Researcher: The target is a bacterial iron transporter, possibly one domain of it: MTVLGDLDPGQRARVQHVRCEPRVRRRLLEMGLLPGTEIEVIRRAPMGDPIEVRLRGYSLSLRHAEAAGVEVSPRSESVRAGRPSTASPLPAE

The starting nanobody, numbered sequentially like the target, is: QVQLVESGGGLVQAGGSLRLSCAASGSVSDIDIEGWYRQAPGKQRELVAAITYAGSLAYADSVKGRFTLSRDNAKNTVYLQMNSLKPEDTAVYYCNVKMDRDYWGQGTQVTVSS

The two are predicted to dock like this:
Amino acid sequence: MTVLGDLDPGQRARVQHVRCEPRVRRRLLEMGLLPGTEIEVIRRAPMGDPIEVRLRGYSLSLRHAEAAGVEVSPRSESVRAGRPSTASPLPAE
Amino acid sequence: QVQLVESGGGLVQAGGSLRLSCAASGSVSDIDIEGWYRQAPGKQRELVAAITYAGSLAYADSVKGRFTLSRDNAKNTVYLQMNSLKPEDTAVYYCNVKMDRDYWGQGTQVTVSS
């Protein structure tokens, strides 16, 4: 089973479960990380934590423990960026 | 503490319809996410449909336009209306409710014959 924390930059996936403990789960849901959400991993910090993901229209930074609780199914359509529809660098710059 | 009662599965011809129900009873509180997952032989379990506490709905691409998830908050029940069924929808369907922990139904078989 693949979790969000196992994905590399450029990989896309769809959220299957948010299995975090309830407090973390509620926070992730409030940030828009819902079952069925399409995500793309944008970057990982040098230590592997945090992990930055793009959702529809915005980006989130997740701690490894949070990302490990998010089960995903990888999308075969866009494993590598042959289409630059993957998120550009975070616009919050 | 929480019991999930599933019903509505069975055998149906391709193009037919079934409605699954999942009622939660007991110490039900603070449901974050509820919905349905399915697992076909030789495949990984996959999301079918889910609804969050805020009312956001999600469907697997393979069922969009054919399946409808609805919720009756007064009864703590979710329904999955499955129309235009195809043989590839054959699977064990599991109700899932995320509250203080994950609760799962025992699964109900849906078999779609051609």

Modeller: All structures and outcomes here are computed predictions, untested by experiment.

Researcher: Suppose I33K+N96L were present. Would the nanobody become a poorer binder?

Modeller: Yes, a much poorer one is predicted. Binder Ile33 rests against target Leu29 and Pro35, while binder Asn96 only grazes target His17. The variant has no reliable pose. A charge on that nonpolar patch may be costly, but the two changes aren't separated.

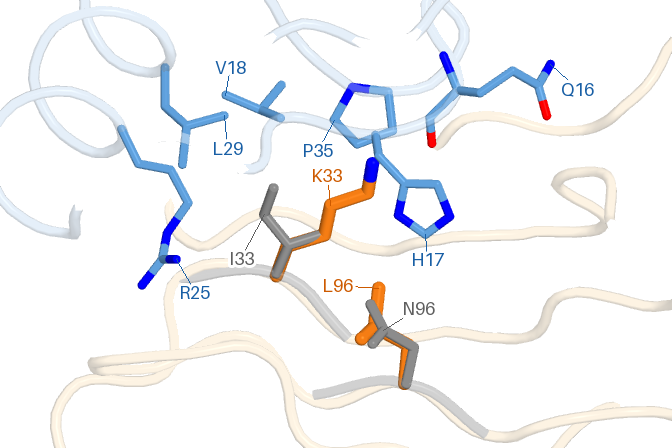
I33K+N96L near target His17, Leu29 and Pro35, with old side chains gray, new ones orange and target residues blue. The close-ups each come from a single predicted structure, whose polar contacts are dashed; the text counts only contacts that most of the models share.

Researcher: Explain what N96E+D102S does to binding.

Modeller: It is predicted to impair binding. Binder Asn96 skims target His17, and binder Asp102 skims target Arg19 and Arg25. Such faint contacts don't explain the loss, and the variant can't be placed confidently.

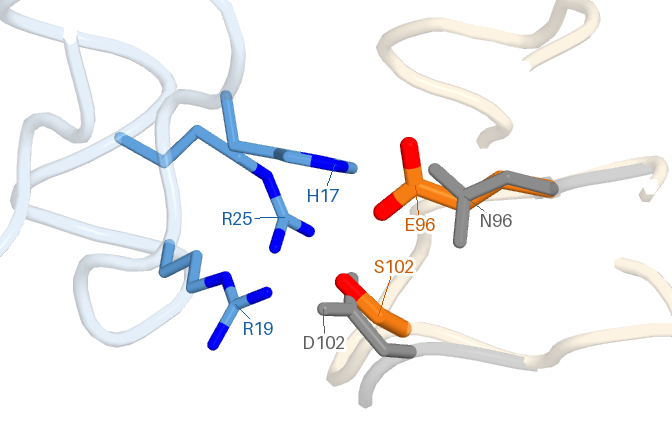
N96E+D102S beside target His17, Arg19 and Arg25.

Researcher: Does I31V+K98Y push affinity up or down?

Modeller: Down, in the prediction. Binder Ile31 hardly reaches target Arg26, but binder Lys98 hydrogen-bonds to target His17 and lies against it and Arg25. Replacing that flexible chain with a ring is the likelier problem, though no dependable pose shows it.

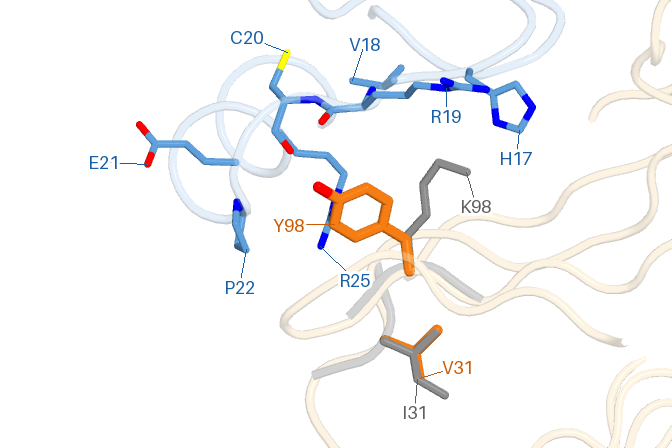
I31V+K98Y with target His17, Val18 and Arg25.

Researcher: Would K98R hurt how the binder sticks?

Modeller: Yes, it's predicted to hurt, and the pose becomes uncertain. Arginine keeps the charge, so its broader tip may fit poorly where lysine meets target His17 and Arg25.

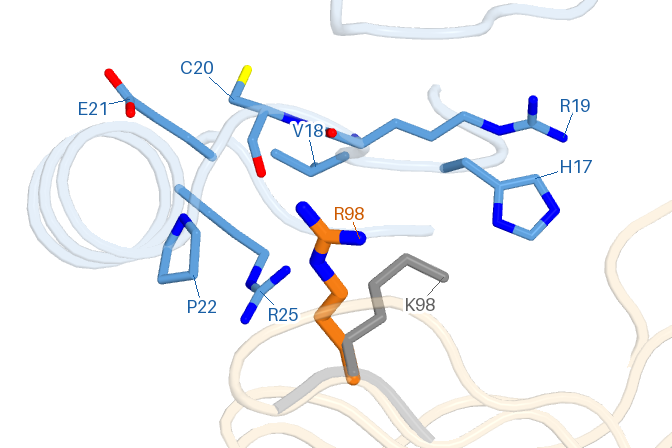
K98R near target His17 and Arg25.

Researcher: Is the D30Q variant predicted to be the better binder?

Modeller: No, predicted comparable. Binder Asp30 brushes target Arg26, whereas glutamine hydrogen-bonds to it, and binder Asp102 gains a salt bridge to target Arg19. Extra contacts need not bring a benefit. The starting design remains the parent sequence.

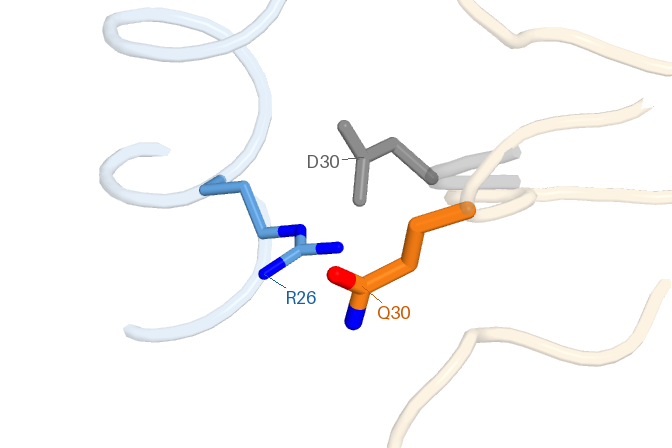
D30Q beside target Arg26.

Researcher: Would D30G+A50P be considered affinity-maturing?

Modeller: No, it sharply erodes predicted affinity, leaving no trustworthy pose. Binder Asp30 is marginal at target Arg26, but binder Ala50 sits against target Pro35. Proline could distort the binder's strand and glycine loosen its loop; either might contribute.

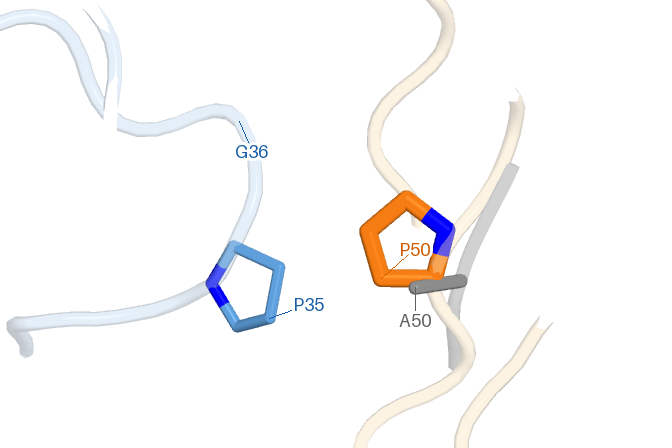
A50P beside target Pro35 and Gly36.

Researcher: With A50V+Y53D, would this be a poorer binder?

Modeller: Yes, poorer as modelled, with no settled pose. Binder Tyr53 leans on target Arg26 and Leu29, packing that aspartate probably can't supply. Valine might also crowd target Pro35, where alanine fits.

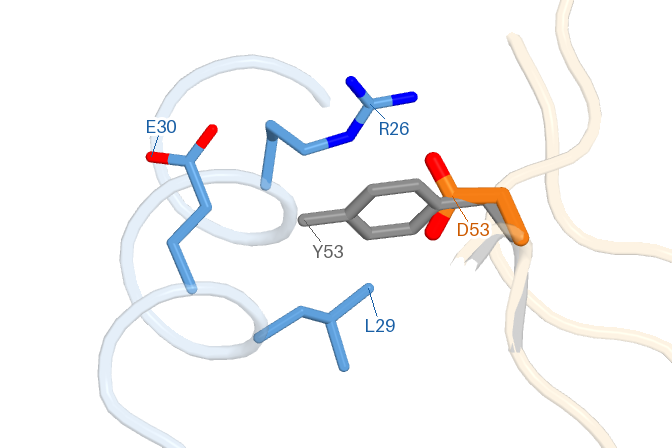
Y53D near target Arg26, Leu29 and Glu30.

Researcher: What does A58N do to binding?

Modeller: It greatly enhances predicted binding. Binder Ala58 scarcely reaches target Pro35 and Gly36. Asparagine lies against Gly36 and hydrogen-bonds to the target's Pro35 backbone and Thr37, so its amide seems well matched to this polar edge. Elsewhere, binder Tyr53 bonds to target Glu30 and binder Asp102 pairs with target Arg19, while binder Asp32 leaves target Leu29. A58N joins the parent sequence.

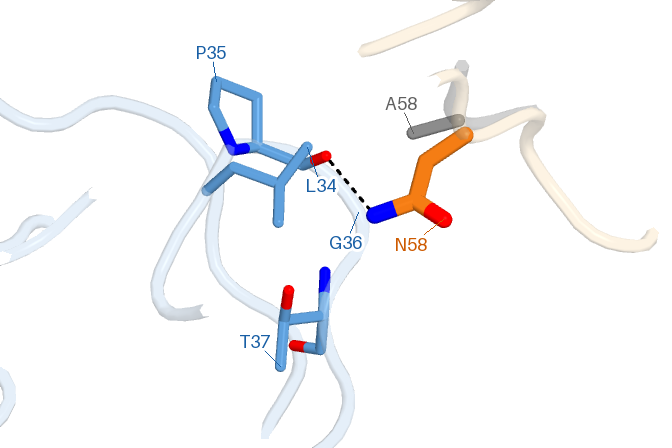
A58N with target Pro35, Gly36 and Thr37.

Researcher: Which way does D32S+D100N move affinity?

Modeller: Far down, by prediction. Binder Asp32 forms salt bridges with target Arg25 and Arg26, whereas binder Asp100 just grazes target Pro22. Losing the bridges is the plausible cause, though the changes come together and yield no reliable pose.

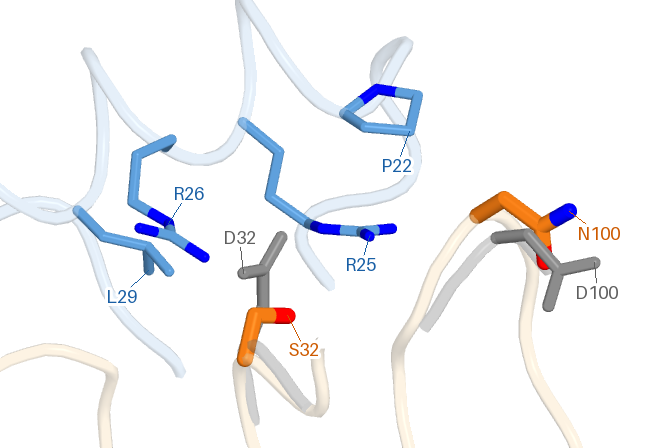
D32S+D100N near target Pro22, Arg25 and Arg26.

Researcher: Would E34W+A54S+D102E hurt binding?

Modeller: No, it's expected to help, actually. Binder positions 34 and 54 make no steady target contact before or after, and Glu102 keeps the salt bridge to target Arg19. Binder Ile33 gains packing against target Arg25, but the contacts don't reveal which change helps. All three enter the parent sequence.

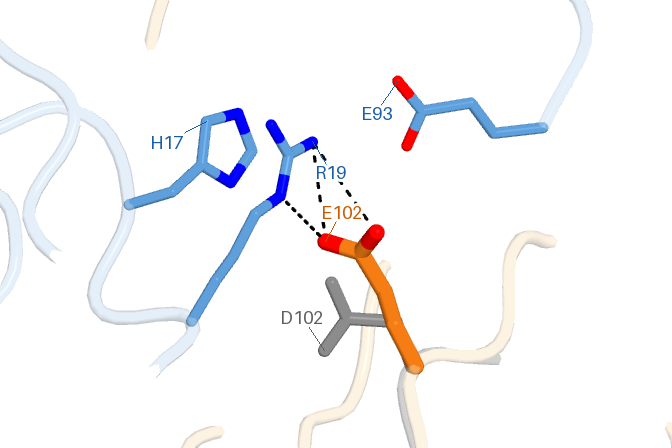
D102E with target His17, Arg19 and Glu93.

Researcher: Is the K98F variant predicted to bind better?

Modeller: No, predicted far worse. Binder Lys98 hydrogen-bonds to target His17 and packs against His17, Val18 and Arg25; phenylalanine keeps only Arg25. The binder shifts, and its Ile33 loses target Arg25 and Pro35. Bulk again seems unwelcome at 98.

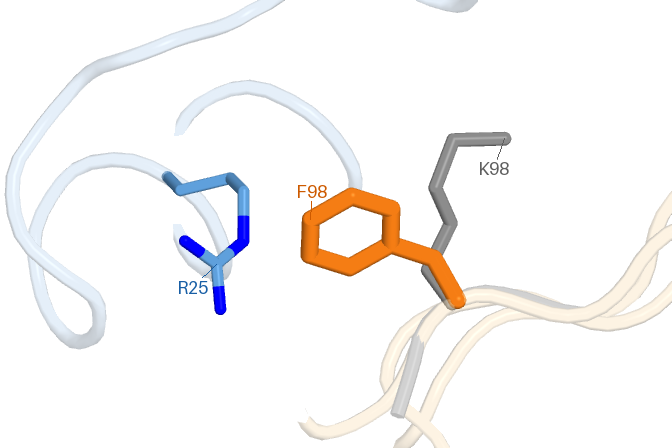
K98F beside target Arg25.

Researcher: Would S56I+K98Q count as affinity maturation?

Modeller: Yes, computed affinity improves. Binder Ser56 only brushes target Leu34, while isoleucine nestles against Leu34 and Glu30. Binder Thr52 and the Tyr53 backbone gain hydrogen bonds to target Glu30. Binder Gln98 retains only packing against target His17, and binder Tyr37 loses its bond to the target's Gln16 backbone. The gains in the CDR2 loop may outweigh these losses, but neither change is isolated. Both join the parent sequence.

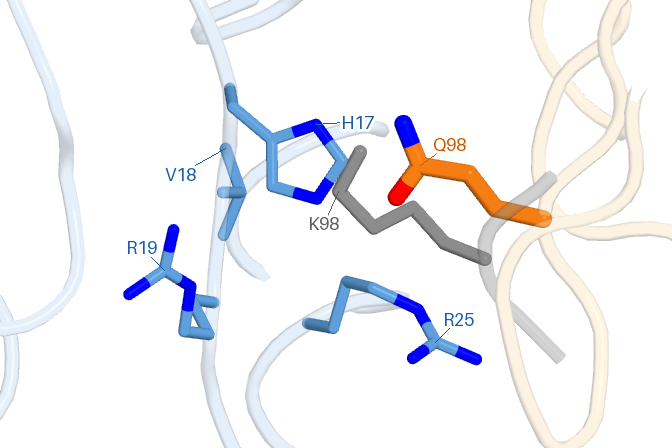
K98Q with target His17, Val18 and Arg25.

Researcher: Suppose S54T were added. Would binding be poorer?

Modeller: Yes, much poorer in the prediction. Binder Ser54 now hydrogen-bonds to target Glu30 through both backbone and side chain, but threonine hardly meets it. Binder Thr52 and the Tyr53 backbone also lose their bonds to that glutamate, although the Tyr53 side chain gains one. The extra methyl apparently disrupts a tight network.

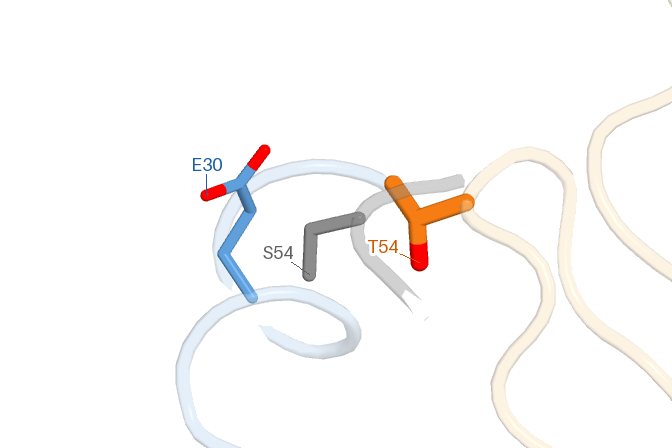
S54T beside target Glu30.

Researcher: Explain how D32S+N58Y affects binding.

Modeller: It severely impairs modelled binding. Binder position 32 trades salt bridges with target Arg25 and Arg26 for a hydrogen bond to Arg26. Binder position 58 gives up hydrogen bonds to target Thr37, Arg56 and the Pro35 backbone, bonding instead to the target backbone at Glu30 and Gly32 as the pose moves. Either change could be responsible.

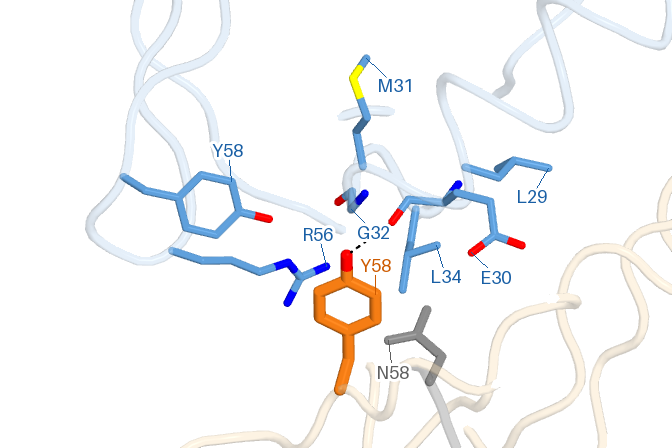
N58Y near target Glu30, Gly32, Leu34 and Arg56.

Researcher: Does N58D alone send affinity up or down?

Modeller: Steeply down, as computed, without a convincing pose. Binder Asn58 bonds to target Thr37, Arg56 and the Pro35 backbone. Aspartate is similar in size but cannot donate a hydrogen bond to the proline's carbonyl, which may matter more than any attraction to the arginine.

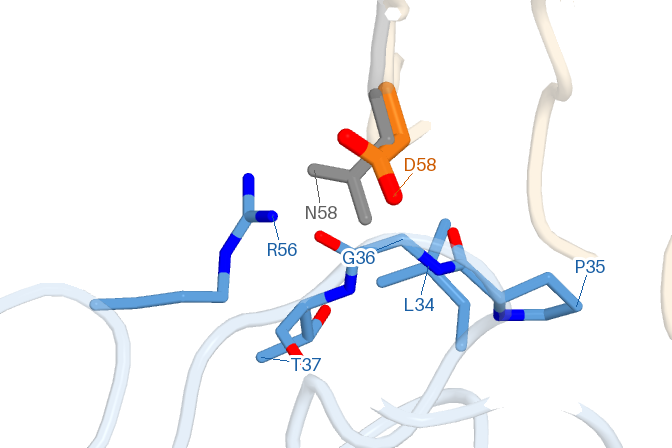
N58D with target Pro35, Thr37 and Arg56.

Researcher: Would I33Q+Y53F+I56T hurt the binder's grip?

Modeller: Yes, it's predicted to hurt badly. In a shifted pose, binder position 33 loses target Pro35, and binder position 56 loses its packing against target Glu30 and Leu34. Binder Phe53 preserves tyrosine's contacts, so I suspect the polar replacements for the isoleucines, though none is isolated.

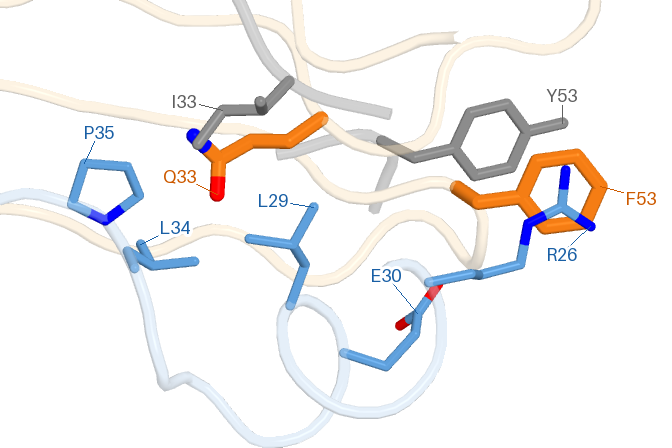
I33Q+Y53F near target Arg26, Leu29, Leu34 and Pro35.

Researcher: Is the Y53E+L57S variant predicted to be better?

Modeller: No, predicted much worse. Binder Tyr53 rests on target Arg26 and bonds through its backbone to target Glu30, while the binder's Leu57 backbone bonds to target Arg56. Both replacements make only glancing contacts, suggesting that these side chains help position the backbone.

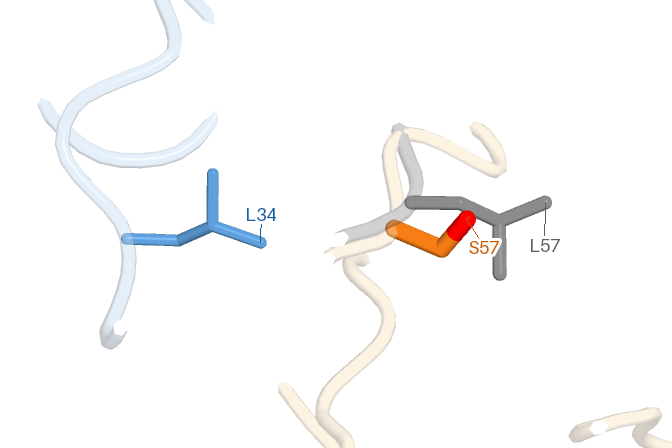
L57S beside target Leu34.

Researcher: Would T52L+Y53F+L57I mature affinity?

Modeller: No, predicted affinity erodes heavily. Binder Thr52 fits against target Leu29 and Leu34 and hydrogen-bonds to Glu30; leucine, lacking a hydroxyl, merely leans on that glutamate. The pose moves, binder Phe53 touches target Arg26 and Glu30 without the backbone bond, and binder Ile57 loses target Arg56. The blame can't be assigned to one change.

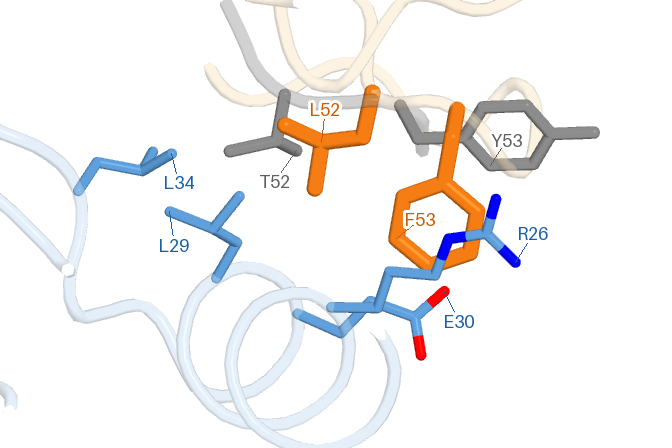
T52L+Y53F with target Arg26, Leu29, Glu30 and Leu34.

Researcher: Which design is best overall?

Modeller: The one carrying E34W+A54S+S56I+A58N+K98Q+D102E. It has a confidently modelled interface and is predicted to bind far better than the start: QVQLVESGGGLVQAGGSLRLSCAASGSVSDIDIWGWYRQAPGKQRELVAAITYSGILNYADSVKGRFTLSRDNAKNTVYLQMNSLKPEDTAVYYCNVQMDREYWGQGTQVTVSS

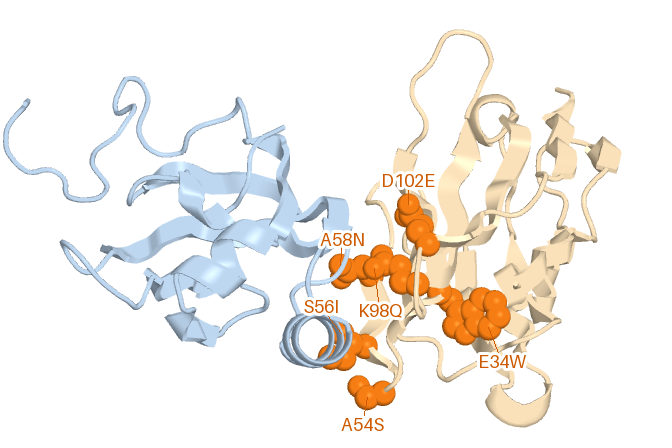
The whole final complex, with the target pale blue, the binder pale orange and side chains that differ from the start as orange spheres.

Researcher: What does this target want from a binder?

Modeller: The predictions favor a closely fitted CDR2. Binder Asn58, the clearest single gain, offers a neutral amide to target Thr37, Arg56 and the Pro35 backbone. The small hydroxyl side chains of binder Thr52 and Ser54 join the loop's backbone in holding target Glu30.

They also favor nonpolar cover for the target's Leu29, Leu34 and Pro35 patch, supplied by binder Ile33, Leu47 and Ile56. Target Arg25 and Arg26 appear to suit an acid at binder 32, with an aromatic ring at binder 53 against Arg26. These preferences rest on contacts and combined changes, so they are less certain. In CDR3, lysine or glutamine at 98 fits beside target His17, and the binder's Met99 backbone bonds to target Arg25.

In the binder, the predictions argue against arginine or aromatic rings at 98, threonine at 54 and aspartate at 58, and more tentatively against removing the charge at 32 or making 33 and 56 polar.